The target is a bacterial NAD(P)H-dependent oxidoreductase.

Its sequence: MIKIALIVGSTRPQRFADVPARWIAQGAAARPDLRMETLDLRDYALPFYQEPASPLASNGVYTHPAAETWRSKIGEFDGYIATVAEYNHGPTAVMKNALDSAFYEWNRKPIAFVGYGGAGGVRAIEQLRGVAIELQMAPVKAEVNIAMEPFVGMLTQGKTPDDYEHLVKARETMFDQLVWWGNALKAARERLAQAA

The site has two main parts. A helical stretch of the target presents M148, E149, F151, V152, L155 and T156, a largely nonpolar surface. Beside it lie more polar loops carrying R12, Q14, E86, Y87, N88, G117 and G118.

The starting design is a 92-residue minibinder: SGLRDADDRQFIRILRKLARKSKDPAEKRRGLRVLDEAARARSIAEAIEIVRREVERQGGKDPLLRAILNLLYAYADQEISDLEALDRRFDS

The two are predicted to dock like this:
Amino acid sequence: MIKIALIVGSTRPQRFADVPARWIAQGAAARPDLRMETLDLRDYALPFYQEPASPLASNGVYTHPAAETWRSKIGEFDGYIATVAEYNHGPTAVMKNALDSAFYEWNRKPIAFVGYGGAGGVRAIEQLRGVAIELQMAPVKAEVNIAMEPFVGMLTQGKTPDDYEHLVKARETMFDQLVWWGNALKAARERLAQAA
Amino acid sequence: SGLRDADDRQFIRILRKLARKSKDPAEKRRGLRVLDEAARARSIAEAIEIVRREVERQGGKDPLLRAILNLLYAYADQEISDLEALDRRFDS
Repeated sequence: MIKIALIVGSTRPQRFADVPARWIAQGAAARPDLRMETLDLRDYALPFYQEPASPLASNGVYTHPAAETWRSKIGEFDGYIATVAEYNHGPTAVMKNALDSAFYEWNRKPIAFVGYGGAGGVRAIEQLRGVAIELQMAPVKAEVNIAMEPFVGMLTQGKTPDDYEHLVKARETMFDQLVWWGNALKAARERLAQAA
Repeated sequence: SGLRDADDRQFIRILRKLARKSKDPAEKRRGLRVLDEAARARSIAEAIEIVRREVERQGGKDPLLRAILNLLYAYADQEISDLEALDRRFDS
């Protein structure tokens, strides 16, 4: 059984991110093959990344207490899901900063994305996939895109993601891929630790 | 006086399209009246405040005004930027 962190990737008051976050957590609760904990970036008060040396040069030692708290926390997990708002064609500043605020703790772990907005978050997710690769993560192919039609339905008609069969199917496919990669990579990390 | 940005004006016109789809005549009249006021605002922030006050005056019980307000916030946050696609969403 793998431990997954659900990172809620925006901090604005009145954010939409709570909708996909609750829905992902509810879906995960029904699965016997993973356990999920929600990590809300509002709760971590991360400063803008400004460590005096890169993680590689500093061997992962961070000087700001909030960054150390975040680093330690995200290190507990075998994989991640991030909700992704798209601001100005790209990811939120807070999501990018959260990824920048650790390095080794991300290594050899899968990540999946749940995007939303008029374009379903696809441009922001594309950029985050490149960031994840550089952090030596395994971004899984399946993603969830809450695009214009369901996004507007949820904003204007009280609908939830469960009202859209294609979203439910996409979520379950994403969970399946996340679990497969999560187990494979967890076994690999454990084998390397035993060889040390 | 009024909204100076062409996209902002187009966005308000799309909201009027949503309001016209209401099956409750009193709800429709109220929504269109409030959107006329919002169209005369000097900014989206003022338009949001105009709608928010009416949502509050109605005790939060007008689903059309709540929908309009939610869309205004999404637009202001740039979570909806393709106005042509939004317009088509309300065509049927």

It meets the target with its fourth and fifth helices and the loop between them. Every structure and every effect on binding described here is a computational prediction, not a measurement. Each variant makes one or more swaps in the binder and is compared with the baseline, the best design up to that point.

## Variant 1: A74V+E79N

The binder's A74, in helix 4, and E79, in the following loop, both rest against the target's F151. E79 also forms a backbone-to-backbone hydrogen bond with the target's G118. What does A74V+E79N do to the strength of the complex?

Result: It is predicted to weaken it. The binder can no longer be placed reliably, so its new contacts are unknown. Valine may crowd F151, or the shorter asparagine may cover it less well, but the two swaps cannot be judged separately.

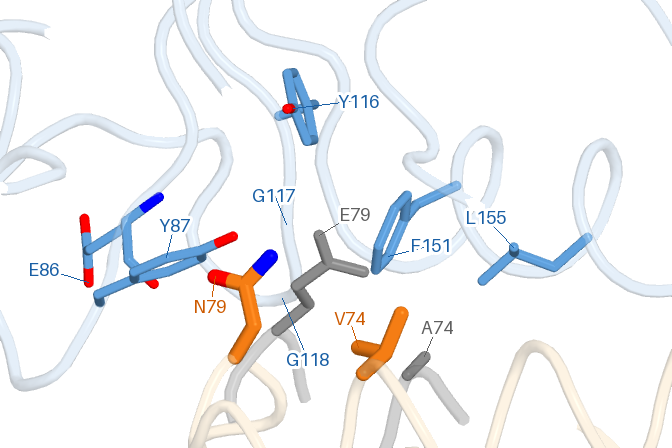
A74V+E79N near target residues including Y87, G118 and F151, with old side chains gray, new ones orange and the target's residues blue. Each close-up shows one of several predicted models, with close polar atoms joined by dashes; some don't hold up in repeat predictions, and the text doesn't count them.

## Variant 2: A67V

A67, in the binder's helix 4, sits against the target's T156. Does A67V reduce the binder's affinity for the target?

Result: Yes, predicted affinity decreases. No dependable bound arrangement emerges. Valine branches close to the backbone, so it may be too wide for this spot, and it also suits a helix less well than alanine.

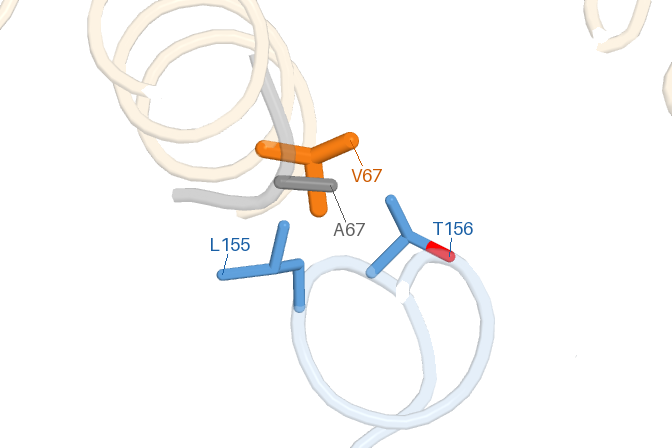
A67V beside the target's L155 and T156.

## Variant 3: I80K

The binder's loop residue I80 leans on the target's F151. Is I80K a good idea or a bad idea for binding?

Result: A bad idea; computed binding drops. The binder's position becomes uncertain. The likely cost is that lysine brings a charge, which prefers water, to a nonpolar surface that isoleucine covers comfortably.

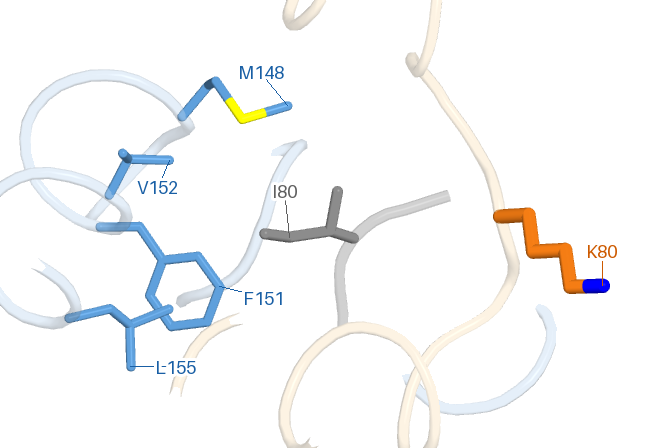
I80K laid onto the earlier design's pose, with the target's M148, F151, V152 and L155.

## Variant 4: D77W+L86F

D77, in helix 4, lies against the target's R12 and forms a salt bridge with it. L86, in helix 5, touches the target's M148. Would D77W+L86F strengthen the binder's grip?

Result: No, modelled binding stays roughly where it is, and neither swap is kept. W77 loses the salt bridge but touches both R12 and Y87 of the target. F86 keeps M148 and reaches the target's V152, as does the binder's L71. The added packing brings no net benefit, though one swap could be masking the other.

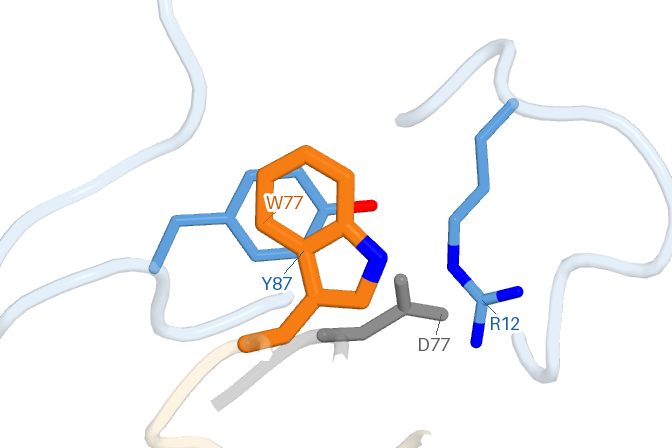
D77W with the target's R12 and Y87.

## Variant 5: D77E

Here the binder's D77, the salt-bridge partner of the target's R12, grows by one carbon and keeps its charge. Put plainly, does D77E help or harm binding?

Result: Neither, really, in the prediction, so the starting design remains the baseline. E77 still touches R12, but without the salt bridge. That suggests the bridge contributes little, as is common for charge pairs exposed to water.

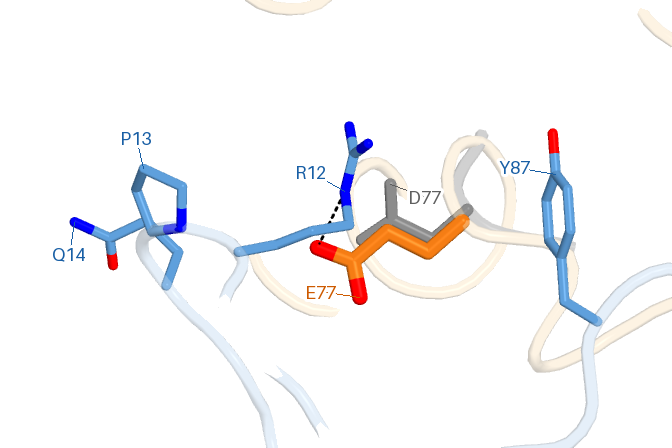
D77E with the target's R12, P13, Q14 and Y87.

## Variant 6: R89L

R89, in the binder's helix 5, lies against the target's E149 and V152 and makes a salt bridge with E149. Good or bad for binding: R89L?

Result: Good, by a large predicted margin, and this variant becomes the baseline. L89 gives up the salt bridge but still touches both residues. Leucine probably gives V152 a better nonpolar partner, without the cost of pinning down a long, charged side chain. The binder's L71 also gains contact with V152, although the same contact appears in variant 4 with no overall benefit.

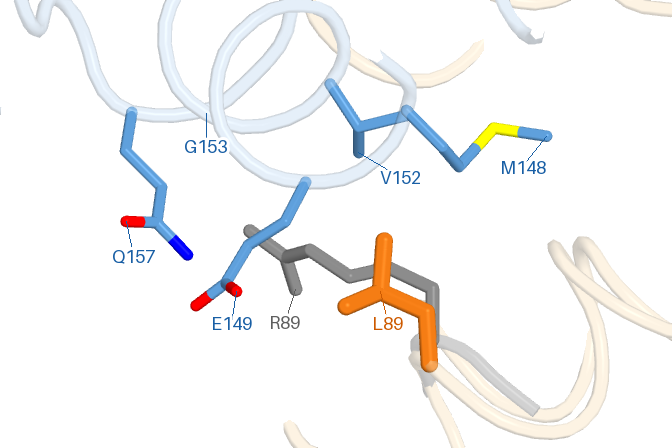
R89L among target residues including M148, E149 and V152.

## Variant 7: R40G

R40 is in the binder's helix 2 and has no lasting contact with the target. What does R40G do to the strength of the complex?

Result: Nothing notable is predicted, and the swap is dropped. G40 does not engage the target either. Glycine can loosen a helix, but no such cost shows here.

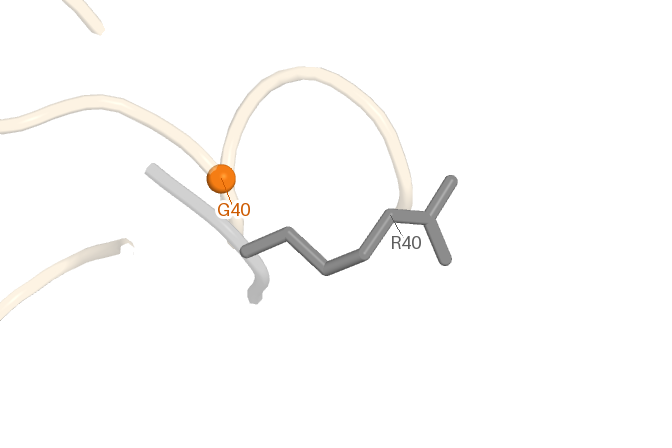
R40G, with no target residue close enough to draw.

## Variant 8: Q78G

Q78, in the loop after the binder's helix 4, only grazes the target's E86 and N88. Does Q78G reduce affinity?

Result: No, computed affinity seems steady, and the baseline stands. G78 keeps a faint contact with E86, while the neighbouring E79 now meets the target's Y87. The glutamine side chain appears to add little in this setting.

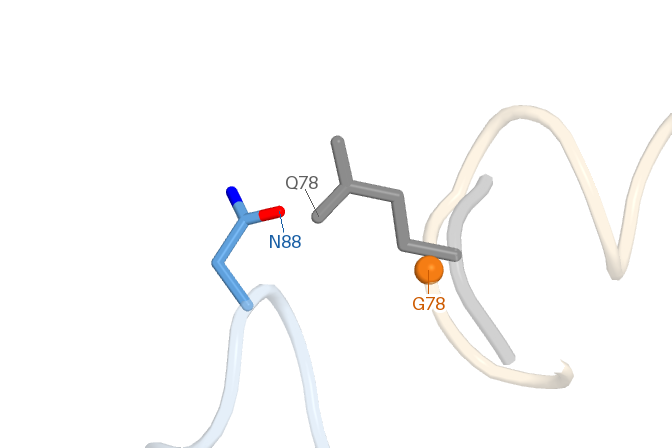
Q78G beside the target's N88.

## Variant 9: L71K+F90L

L71, in helix 4, touches the target's V152 and T156, and F90, in helix 5, also presses on V152. Is L71K+F90L a good idea or a bad idea for binding?

Result: A bad idea; predicted binding drops sharply. The variant has no trustworthy placement on the target. Lysine may force a charge into the nonpolar cluster around V152, and leucine may leave a gap where the ring sits. Either or both could be responsible.

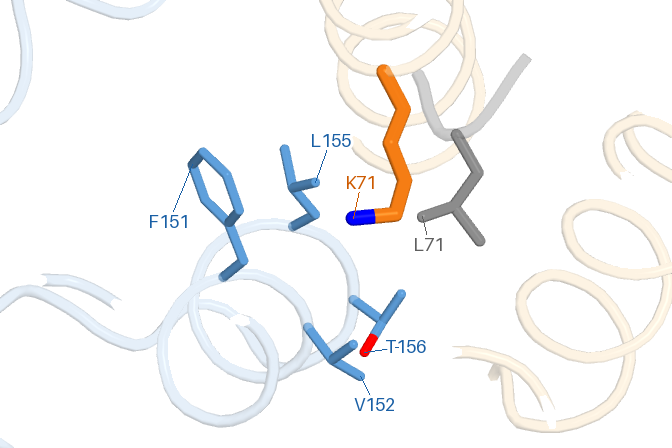
L71K with the target's F151, V152, L155 and T156.

## Variant 10: D77A

In the baseline, D77 of helix 4 still touches the target's R12 and pairs with its charge. Would D77A strengthen the binder's grip?

Result: Yes, it strengthens modelled binding, and D77A joins R89L in the baseline. A77 touches R12 without a salt bridge, and the binder's E79 gains contact with the target's Y87. Glutamate and tryptophan (the latter alongside L86F) also lose the bridge, yet bring no gain on the starting design. Alanine's advantage may therefore come from its small size and its preference for helices.

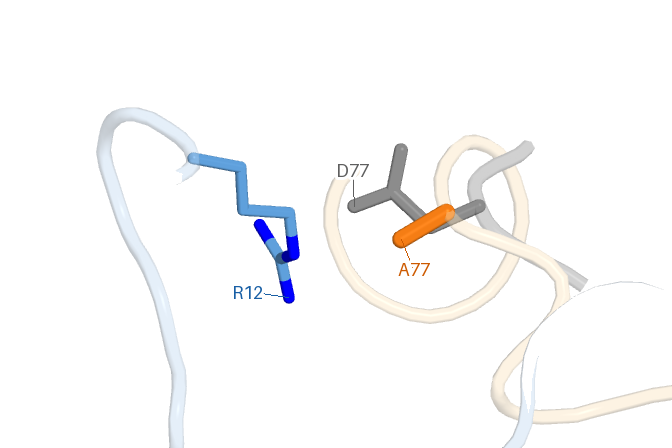
D77A beside the target's R12.

## Variant 11: A67G

The methyl group of A67, in the binder's helix 4, is the whole side chain of a residue that rests on the target's T156. In plain terms, does A67G help or harm binding?

Result: Neither, as far as the prediction goes, so alanine stays. G67 only brushes the target's L155 and T156. Taken with A67V, this suggests that the position tolerates losing bulk more readily than gaining it.

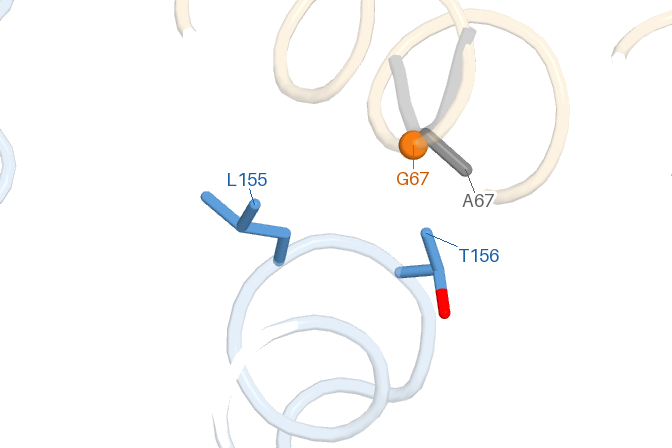
A67G with the target's L155 and T156.

## Variant 12: V34A

V34 belongs to the binder's helix 2 and makes no consistent contact with the target. Good or bad for binding: V34A?

Result: Neither good nor bad for expected binding, and the swap is left behind. A34 also stays off the interface, and the binder seems to tolerate the smaller side chain.

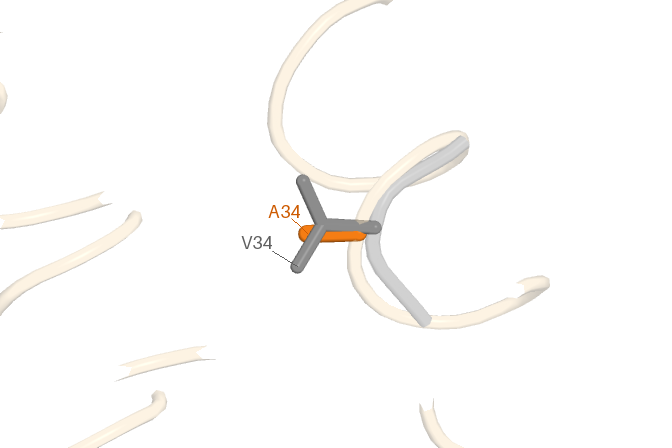
V34A, with no target residue near enough to show.

## Variant 13: R52E+Q78G

R52, in the binder's helix 3, has no stable partner on the target. In the current baseline, the loop residue Q78 forms a hydrogen bond with the target's N88. What does R52E+Q78G do to the strength of the complex?

Result: It is predicted to strengthen it, and both swaps enter the baseline. E52 remains off the interface, while G78 loses the hydrogen bond and lightly touches the target's E86, Y87 and N88. These contacts do not explain the gain. Q78G alone is neutral before D77A is present, and R52E has no separate test, so neither can take the credit.

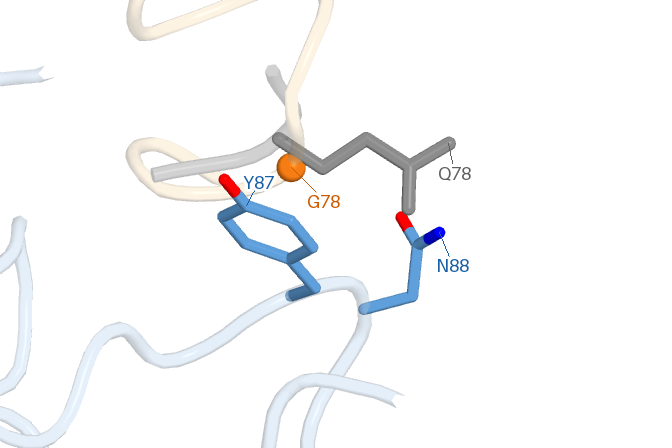
Q78G with the target's Y87 and N88.

## Variant 14: I50V+R57A

I50 and R57 both lie in the binder's helix 3, without sustained contact with the target. Does I50V+R57A reduce affinity?

Result: No, predicted affinity seems steady, and the baseline is unchanged. Neither V50 nor A57 takes up a place at the interface, which probably explains why shortening them matters little.

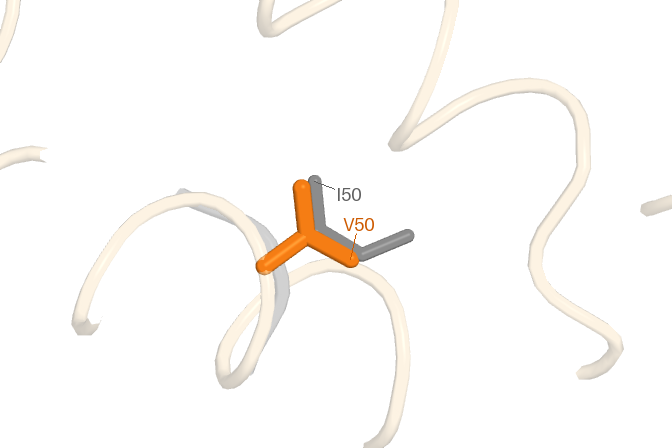
I50V, with no target residue within drawing range.

## Variant 15: R57A

Now the binder's R57, off the interface in helix 3, is swapped alone. Is R57A a good idea or a bad idea for binding?

Result: Neither, really. Computed binding holds steady, and arginine stays. A57 finds no partner on the target. The outcome also makes it unlikely that the previous pair hides two large, opposing effects.

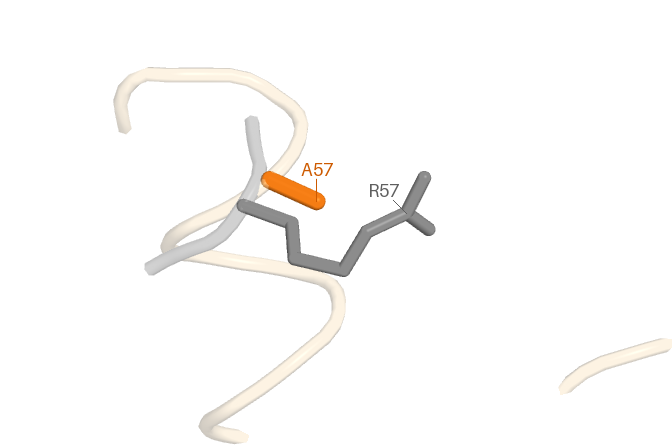
R57A, with no target residue close enough to appear.

## Variant 16: L86S

L86, in the binder's helix 5, rests against the target's M148. Would L86S strengthen the binder's grip?

Result: No, it greatly weakens the predicted grip, so leucine stays. S86 scarcely reaches M148. A short polar side chain probably leaves the methionine uncovered, and serine also supports a helix less well. Phenylalanine, which keeps that contact, is tolerated alongside D77W, so nonpolar bulk seems to be what matters.

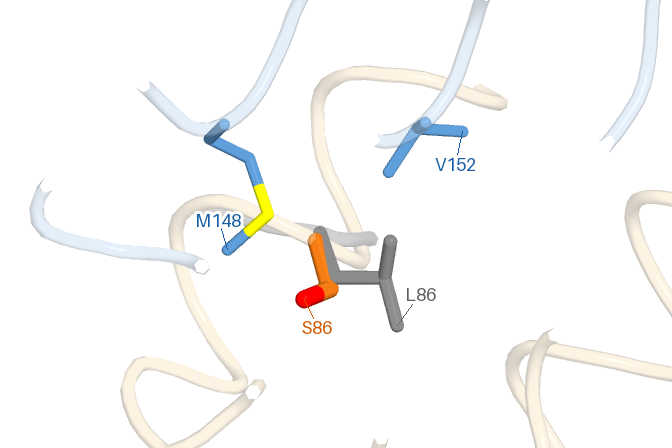
L86S with the target's M148 and V152.

## The resulting design

The best design overall is variant 13, which carries R52E+D77A+Q78G+R89L and is predicted to bind far better than the start.

Its sequence: SGLRDADDRQFIRILRKLARKSKDPAEKRRGLRVLDEAARARSIAEAIEIVEREVERQGGKDPLLRAILNLLYAYAAGEISDLEALDRLFDS

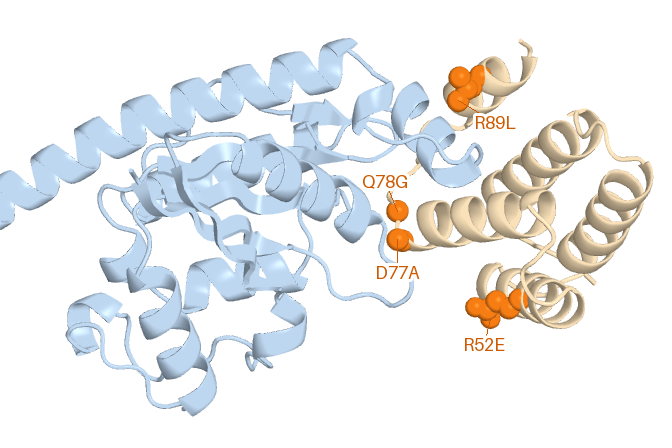
The whole final complex, with the target pale blue, the binder pale orange and the side chains that differ from the start as orange spheres.

## What does this target want from a binder?

The predictions favor nonpolar cover for the target's helical stretch. The binder's L71, L89 and F90 gather around V152, its I80 and L86 meet M148, and its A74, E79 and I80 lie against F151. At position 89, leucine is strongly preferred to arginine, even with the target's acidic E149 alongside. Position 67, facing T156, appears to need a small side chain. Nearby, the binder's N70 forms a hydrogen bond to the backbone of L155, though no swap tests its value.

Toward the target's loops, the predictions favor alanine at binder position 77 and accept glycine at 78. In the final model, the binder's E79 keeps its backbone hydrogen bond to G118, touches Y87 and forms a salt bridge with R12, while its Y73 rests on Q14. The separate worth of these contacts is untested.

The swaps to avoid are valine at 67, lysine at 80 and serine at 86, along with the pairs A74V+E79N and L71K+F90L. Trimming side chains away from the interface changes little. Overall, the predictions favor well-fitted nonpolar packing over preserving the starting salt bridges.